Client: The target is a CobW C-terminal domain-containing protein from Bacillales, possibly just one domain of it.

Target sequence: MSHTHLFDFEKASQSAGWIKELNEEHTPETEQYGIASFVYRRKRPFHPERLMNWLENWPVEVVRAKGFVWLAPWNDWGILLSQAGTSISIQAAGRWMASYPEEDIQQLLQEEETWGEKWDDTYGDRLTELVLIGIDMNADDIERSLDECLLTDEEMKEDWTRFPNPFPSLLPSS

Starting nanobody, numbered sequentially like the target: DVQLQASGGGSVQAGGSLRLSCVASQNISRFRAIGWYRQVPGSQRERVALILGDIEIYAGSVEGRFTISRDNAKNSIYLQMNNLKPEDSAVYYCRARSMKDYWGQGTQVTVSS

A model of the two together, with the target as the first chain:
Amino acid sequence: MSHTHLFDFEKASQSAGWIKELNEEHTPETEQYGIASFVYRRKRPFHPERLMNWLENWPVEVVRAKGFVWLAPWNDWGILLSQAGTSISIQAAGRWMASYPEEDIQQLLQEEETWGEKWDDTYGDRLTELVLIGIDMNADDIERSLDECLLTDEEMKEDWTRFPNPFPSLLPSS
Amino acid sequence: DVQLQASGGGSVQAGGSLRLSCVASQNISRFRAIGWYRQVPGSQRERVALILGDIEIYAGSVEGRFTISRDNAKNSIYLQMNNLKPEDSAVYYCRARSMKDYWGQGTQVTVSS
């Protein structure tokens, strides 16, 4: 098992910590400018075409975002999405532990108690978690728009590799 | 306020090439998304090629034949269209998105067999 491609769930969770520190250092200037942040977290994959449409029409009130997404055609990989200013990047960050052979998963769960406590019976460690920072943003509206990009119950039962996928290959070449 | 001026359309035989240009009235490096879309009467406008931050995206029907590019010094966005087919006939619109969404006026491409 290559450690260089293992998804770092703990690093993604700690990335949200700087948002909490910013909010805790709340000042009158940040209140005047309407700066806010929230975390979008769902245990359901995105449909590739609908996520692309959302990215293409990126909400202008969201000025910075970073996190990991679960993208249906690349079910084995955590995808790092990062946006700041005019820069948007998307790349494979590592494999979900849930994508490894069952024997390796059981060994990890026995050796690492914290994994067992966090492990979802159905999805393992697969998860979308995005930290978003915006100016005058309505978190409910943004969450609703992202939720519309998630697979429906019917789509969950389909062959995800057959969805029209506008993304270029994001996987490591080696 | 940003204005986009599209040009370079025309009539060409199947197998031919065209290069579309779109000149912005402001620095195009400020846009998060820059792209080309096309529309045939009676249909919805469809994405043809897009520069989204650091990523280039192409519709499956044009991949390998069309190339999007930009020249920040000239505030210009280009679409090089090679090996054109009659089904590529449409009005082509450039688009740029930042805090607002800007569209060019369109340029007609007609490919005859």

Consultant: Every structure and outcome here is computed rather than measured, with binding judged from predicted interfaces.

Client: The first trial pairs Leu50Met with Leu52Thr in the binder's CDR2. What happens?

Consultant: It underperforms badly in silico, and no reliable complex emerges. In the parent, Leu50 rests against target Glu56, and Leu52 against target Leu55 and Ile88. Small, polar threonine may cover that hydrophobic patch poorly, but either mutation could be responsible.

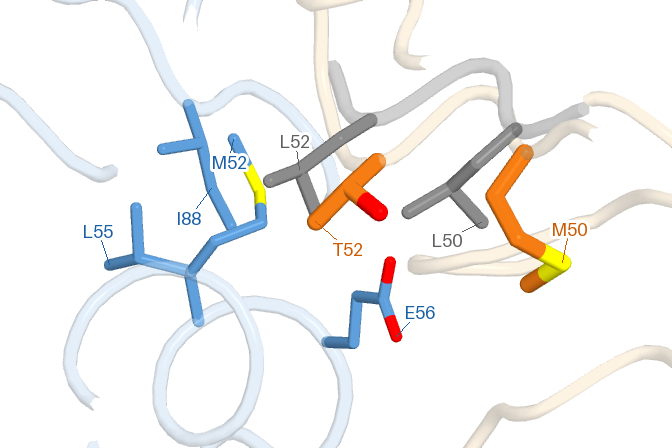
Leu50Met and Leu52Thr near target Met52, Leu55, Glu56 and Ile88, with old side chains gray, new ones orange and target residues blue. Dashes in these pictures mark polar contacts in a single prediction; the text goes by what most predictions agree on, which may be fewer bonds.

Client: And Leu52Met alone?

Consultant: Computed binding goes down. The methionine still meets target Leu55 but trades Ile88 for Glu56, and binder Asp54 loses its hydrogen bond to target Ser87. Branched leucine seems to fit between the hydrophobic residues better than a flexible chain does.

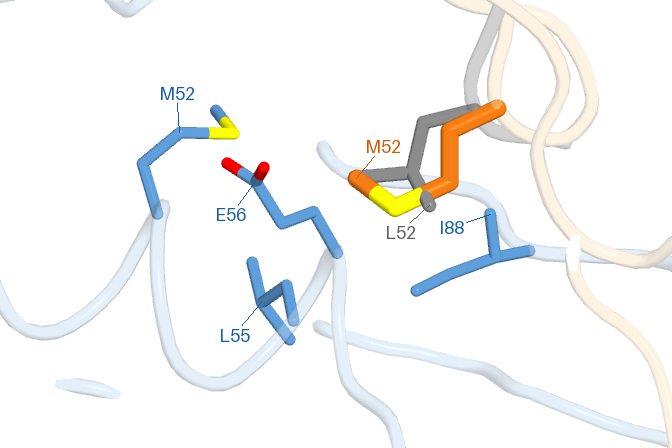
Leu52Met beside target Met52, Leu55, Glu56 and Ile88.

Client: What about Gly53Leu, next along CDR2?

Consultant: That is expected to hurt severely. The parent's glycine only grazes target Thr86 and Ile88, and with leucine the binder has no convincing placement. A bulky side chain may not fit there, or the loop may need backbone angles that glycine adopts most easily.

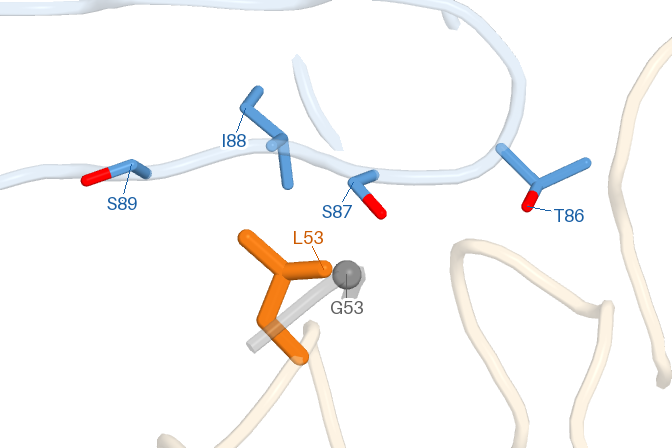
Gly53Leu beside target Thr86, Ser87, Ile88 and Ser89.

Client: How do Glu56His in CDR2 and Arg97Glu in CDR3 fare together?

Consultant: They come out far behind in the prediction, with no dependable binding mode. Binder Glu56 only brushes target Pro168, whereas Arg97 lies against target Asn57 and hydrogen-bonds to the backbone of Asn57 and Trp58. Glutamate cannot donate to backbone carbonyls, which makes it the likelier cause, though this trial cannot separate the mutations.

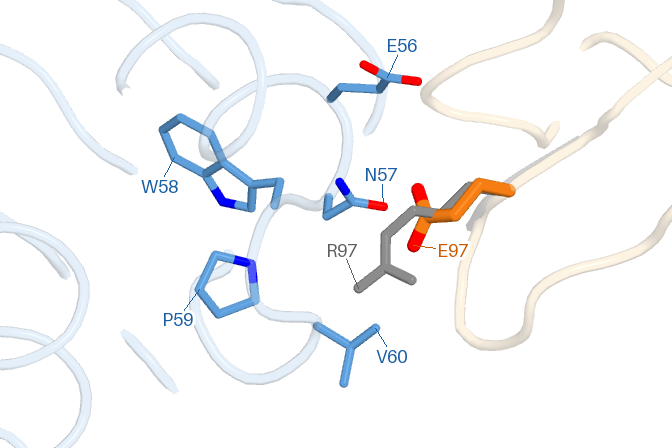
Arg97Glu beside target Glu56, Asn57, Trp58, Pro59 and Val60.

Client: Back in CDR2, what does Ile57Phe do?

Consultant: This variant is predicted to bind more weakly. The parent's isoleucine sits against target Met52 and Pro166. The ring keeps Met52 but swaps Pro166 for Phe167 and Pro168, while binder Asp54 loses its hydrogen bonds to target Ser87 and the Ile88 backbone. The extra bulk may push the loop out of place.

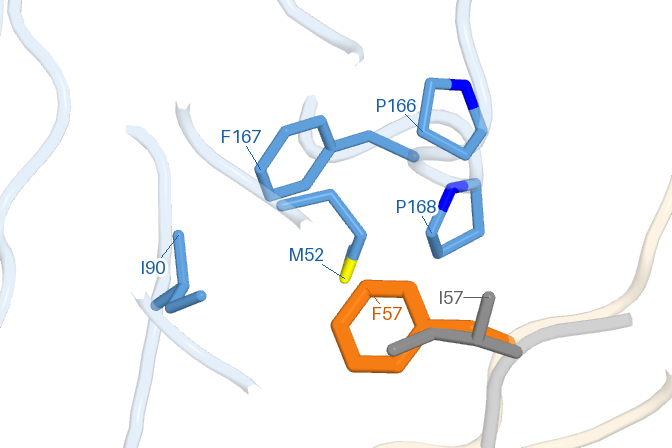
Ile57Phe among target Met52, Ile90, Pro166, Phe167 and Pro168.

Client: And Ile57Leu?

Consultant: It underperforms the parent in silico. Leucine holds target Met52 but lets go of Pro166. Binder Arg32 also slips off target Trp58, and binder Asp54 loses its bond to target Ser87. Since the isomers are equal in size, shape probably matters: isoleucine branches at the beta carbon, closer to the backbone.

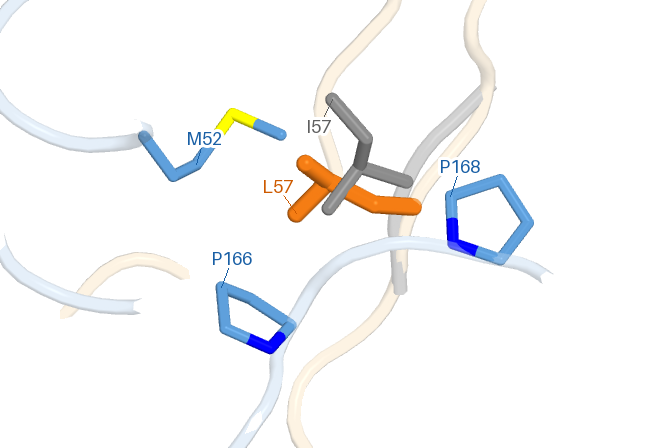
Ile57Leu beside target Met52, Pro166 and Pro168.

Client: The next trial combines Arg32Met in CDR1 with Glu56Ile in CDR2.

Consultant: The pair comes out ahead in the prediction and becomes the parent. Arg32 lies against target Trp58 and Thr86 and hydrogen-bonds to the backbone of Val62 and Gly85. Methionine gives up those bonds, keeps the packing and adds target Ile88, so an uncharged chain plausibly suits this largely hydrophobic spot. Binder Ile56 skims target Pro168, as the glutamate does. Neither mutation can take the credit alone.

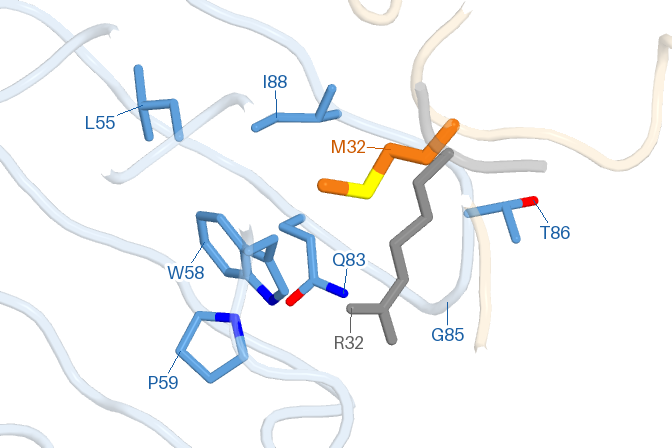
Arg32Met among target Leu55, Trp58, Pro59, Gln83, Gly85, Thr86 and Ile88.

Client: On that parent, what of Leu50Phe with Gly53Tyr?

Consultant: Computed binding drops sharply, and the complex cannot be modelled with confidence. Aromatic rings replace the leucine against target Glu56 and the glycine near target Ile88. Given Gly53Leu, the tyrosine could be enough to explain it, so the phenylalanine's effect stays unknown.

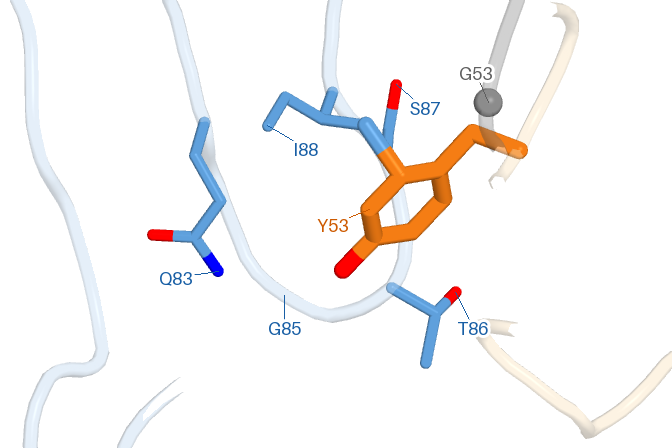
Gly53Tyr beside target Gln83, Gly85, Thr86, Ser87 and Ile88.

Client: How does Ile57Val do?

Consultant: It is predicted to bind more tightly and is carried forward. Valine keeps isoleucine's contacts with target Met52 and Pro166. Elsewhere, binder Tyr37 settles against target Glu56, and binder Met99 leaves target Val60. These contacts do not clearly explain the gain, but alongside phenylalanine and leucine, the result suggests a preference for a compact, beta-branched side chain.

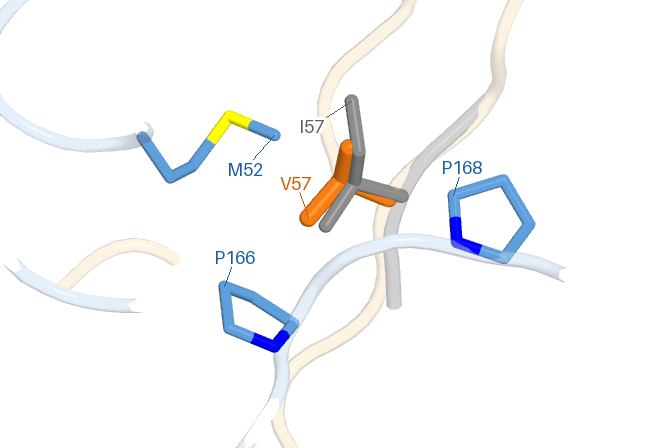
Ile57Val beside target Met52, Pro166 and Pro168.

Client: What about Arg95Lys in CDR3?

Consultant: That mutation is expected to hurt. Arginine forms a salt bridge with target Glu56 and a hydrogen bond to Asn57, while lysine makes only slight contact with either. Binder Tyr37 also loses its packing against target Glu56. Charge alone appears insufficient without arginine's reach and broad, hydrogen-bonding tip.

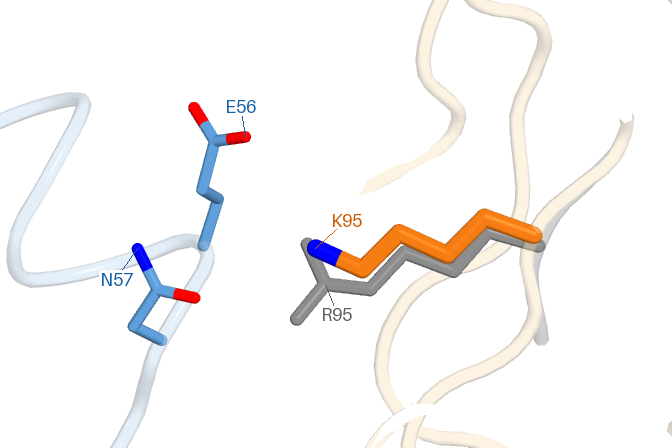
Arg95Lys beside target Glu56 and Asn57.

Client: And Phe31Pro in CDR1?

Consultant: Computed binding is essentially unchanged, so the parent stays. Both residues make only glancing contact with target Thr86. Binder Met32 loses target Ile88, and binder Arg95 loses its salt bridge to target Glu56, with no evident net cost.

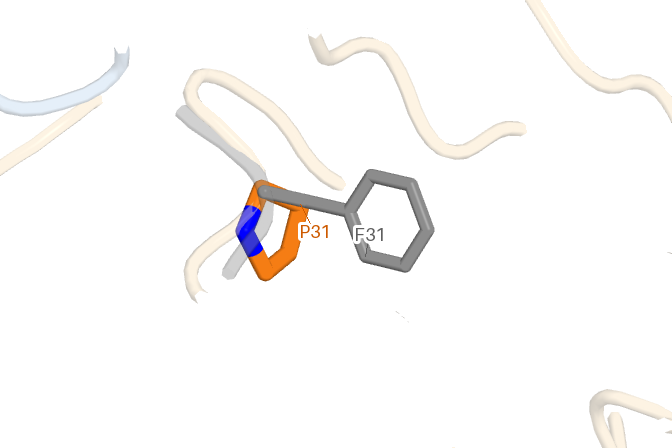
Phe31Pro, with no target residue close enough to be drawn.

Client: What does Ser98Asn in CDR3 change?

Consultant: It comes out about level in the prediction and is not kept. Serine and asparagine alike just brush target Val60 and Thr86, so this position seems peripheral.

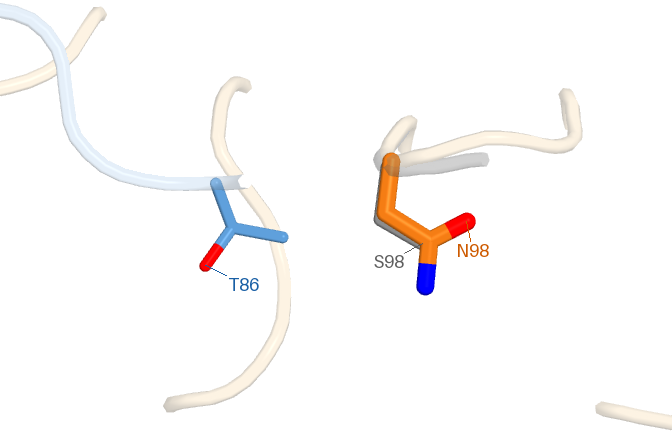
Ser98Asn near target Thr86.

Client: How about Leu50His together with Arg97Val?

Consultant: The combination underperforms by a wide margin in silico, leaving no trustworthy pose. In this parent, Leu50 only lightly meets target Met52 and Glu56. Valine cannot reproduce Arg97's hydrogen bonds to the backbone of target Asn57 and Trp58. That points to the arginine again, although it is never changed on its own.

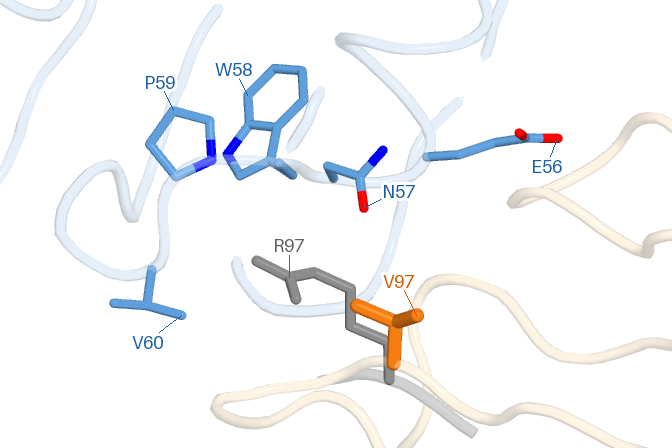
Arg97Val beside target Glu56, Asn57, Trp58, Pro59 and Val60.

Client: And Gly53Arg?

Consultant: It is predicted to bind far more weakly. Where glycine hardly reaches target Ile88, arginine presses against Thr86, Ser87 and Ile88. However, binder Asp54, which in this parent lies against target Ser89 and hydrogen-bonds to it and to the Ile90 backbone, loses all of that. The added bulk seems to pry its neighbor off the target's strand.

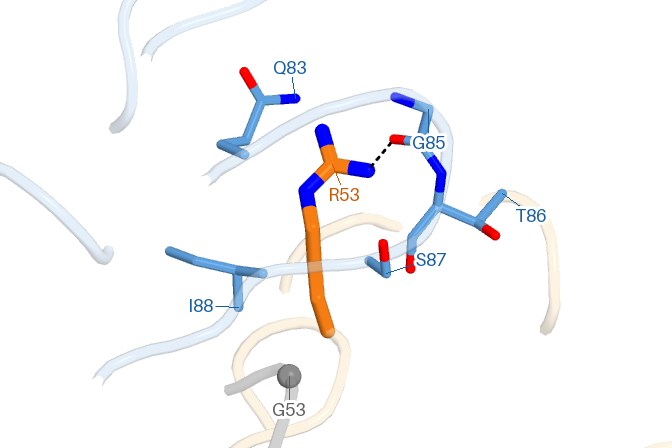
Gly53Arg beside target Gln83, Gly85, Thr86, Ser87 and Ile88.

Client: What happens with Asp54Asn in CDR2?

Consultant: It outperforms the parent in silico and replaces it. Asparagine keeps the packing against target Ser89 and the hydrogen bond to the Ile90 backbone, but drops the bond to Ser89. No new contact accounts for the gain. Perhaps a neutral amide is easier to bury against the strand than a charged carboxylate.

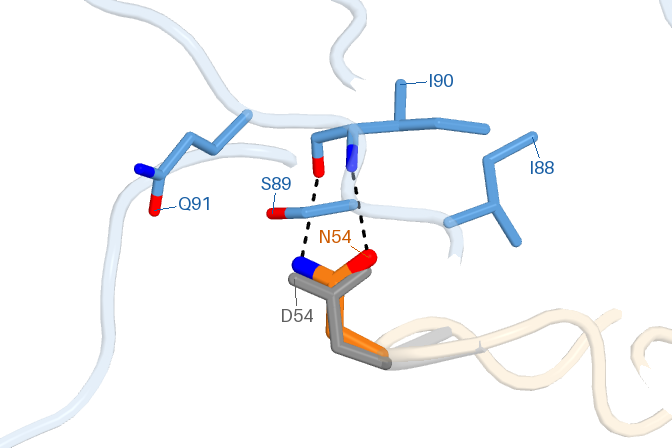
Asp54Asn beside target Ile88, Ser89, Ile90 and Gln91.

Client: And Val57Pro in CDR2 with Arg95Tyr in CDR3?

Consultant: Computed binding falls steeply. Proline keeps valine's contacts with target Met52 and Pro166, but tyrosine loses arginine's hydrogen bond to target Asn57 and only grazes Glu56. Binder Arg97 also loses its bond to the target's Asn57 backbone, and binder Met32 leaves target Ile88. The lysine result makes losing Arg95 a plausible cause, though proline may also strain CDR2.

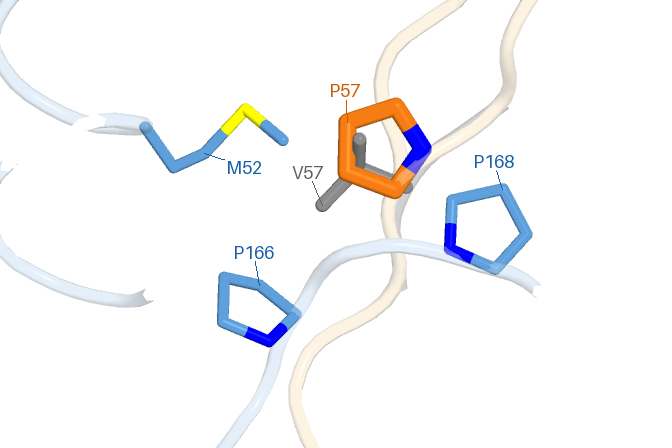
Val57Pro beside target Met52, Pro166 and Pro168.

Client: Which design is best overall?

Consultant: The one carrying Arg32Met, Asp54Asn, Glu56Ile and Ile57Val. It comes out far ahead of the start in the prediction, with a confidently modelled interface.

Final sequence: DVQLQASGGGSVQAGGSLRLSCVASQNISRFMAIGWYRQVPGSQRERVALILGNIIVYAGSVEGRFTISRDNAKNSIYLQMNNLKPEDSAVYYCRARSMKDYWGQGTQVTVSS

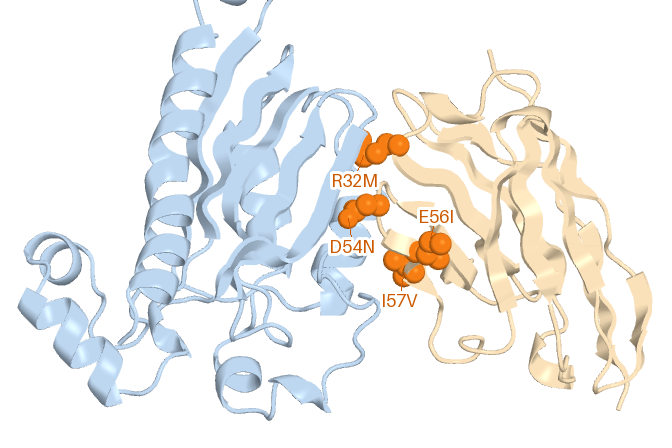
The whole final complex, with the target pale blue, the binder pale orange and side chains that differ from the start as orange spheres.

Client: So what does this target want from a binder?

Consultant: The predictions favor well-fitted hydrophobic side chains: binder Leu52 against target Leu55 and Ile88, compact Val57 against target Met52 and Pro166, and Ile55, never varied, against target Ile90, Phe167 and Pro168. Binder Met32 covers target Trp58, Gln83, Thr86 and Ile88, though its benefit is seen only together with Ile56. Along the target's strand, they favor glycine at binder position 53 and neutral asparagine at 54, bonded to the target's Ile90 backbone.

On the polar side, they favor Arg95 and probably Arg97, which hydrogen-bond to target Asn57 and, for Arg97, the Trp58 backbone. The framework, also never varied, contributes too: Arg47 forms salt bridges with target Glu49 and Glu56, and Tyr37 hydrogen-bonds to target Glu56. Binder positions 31 and 98 tolerate the changes tried.

The predictions argue against bulk at binder position 53, methionine at 52, leucine or phenylalanine at 57, and replacing Arg95, even with lysine. Added contact does not appear to pay here when it displaces the neighboring hydrogen bonds.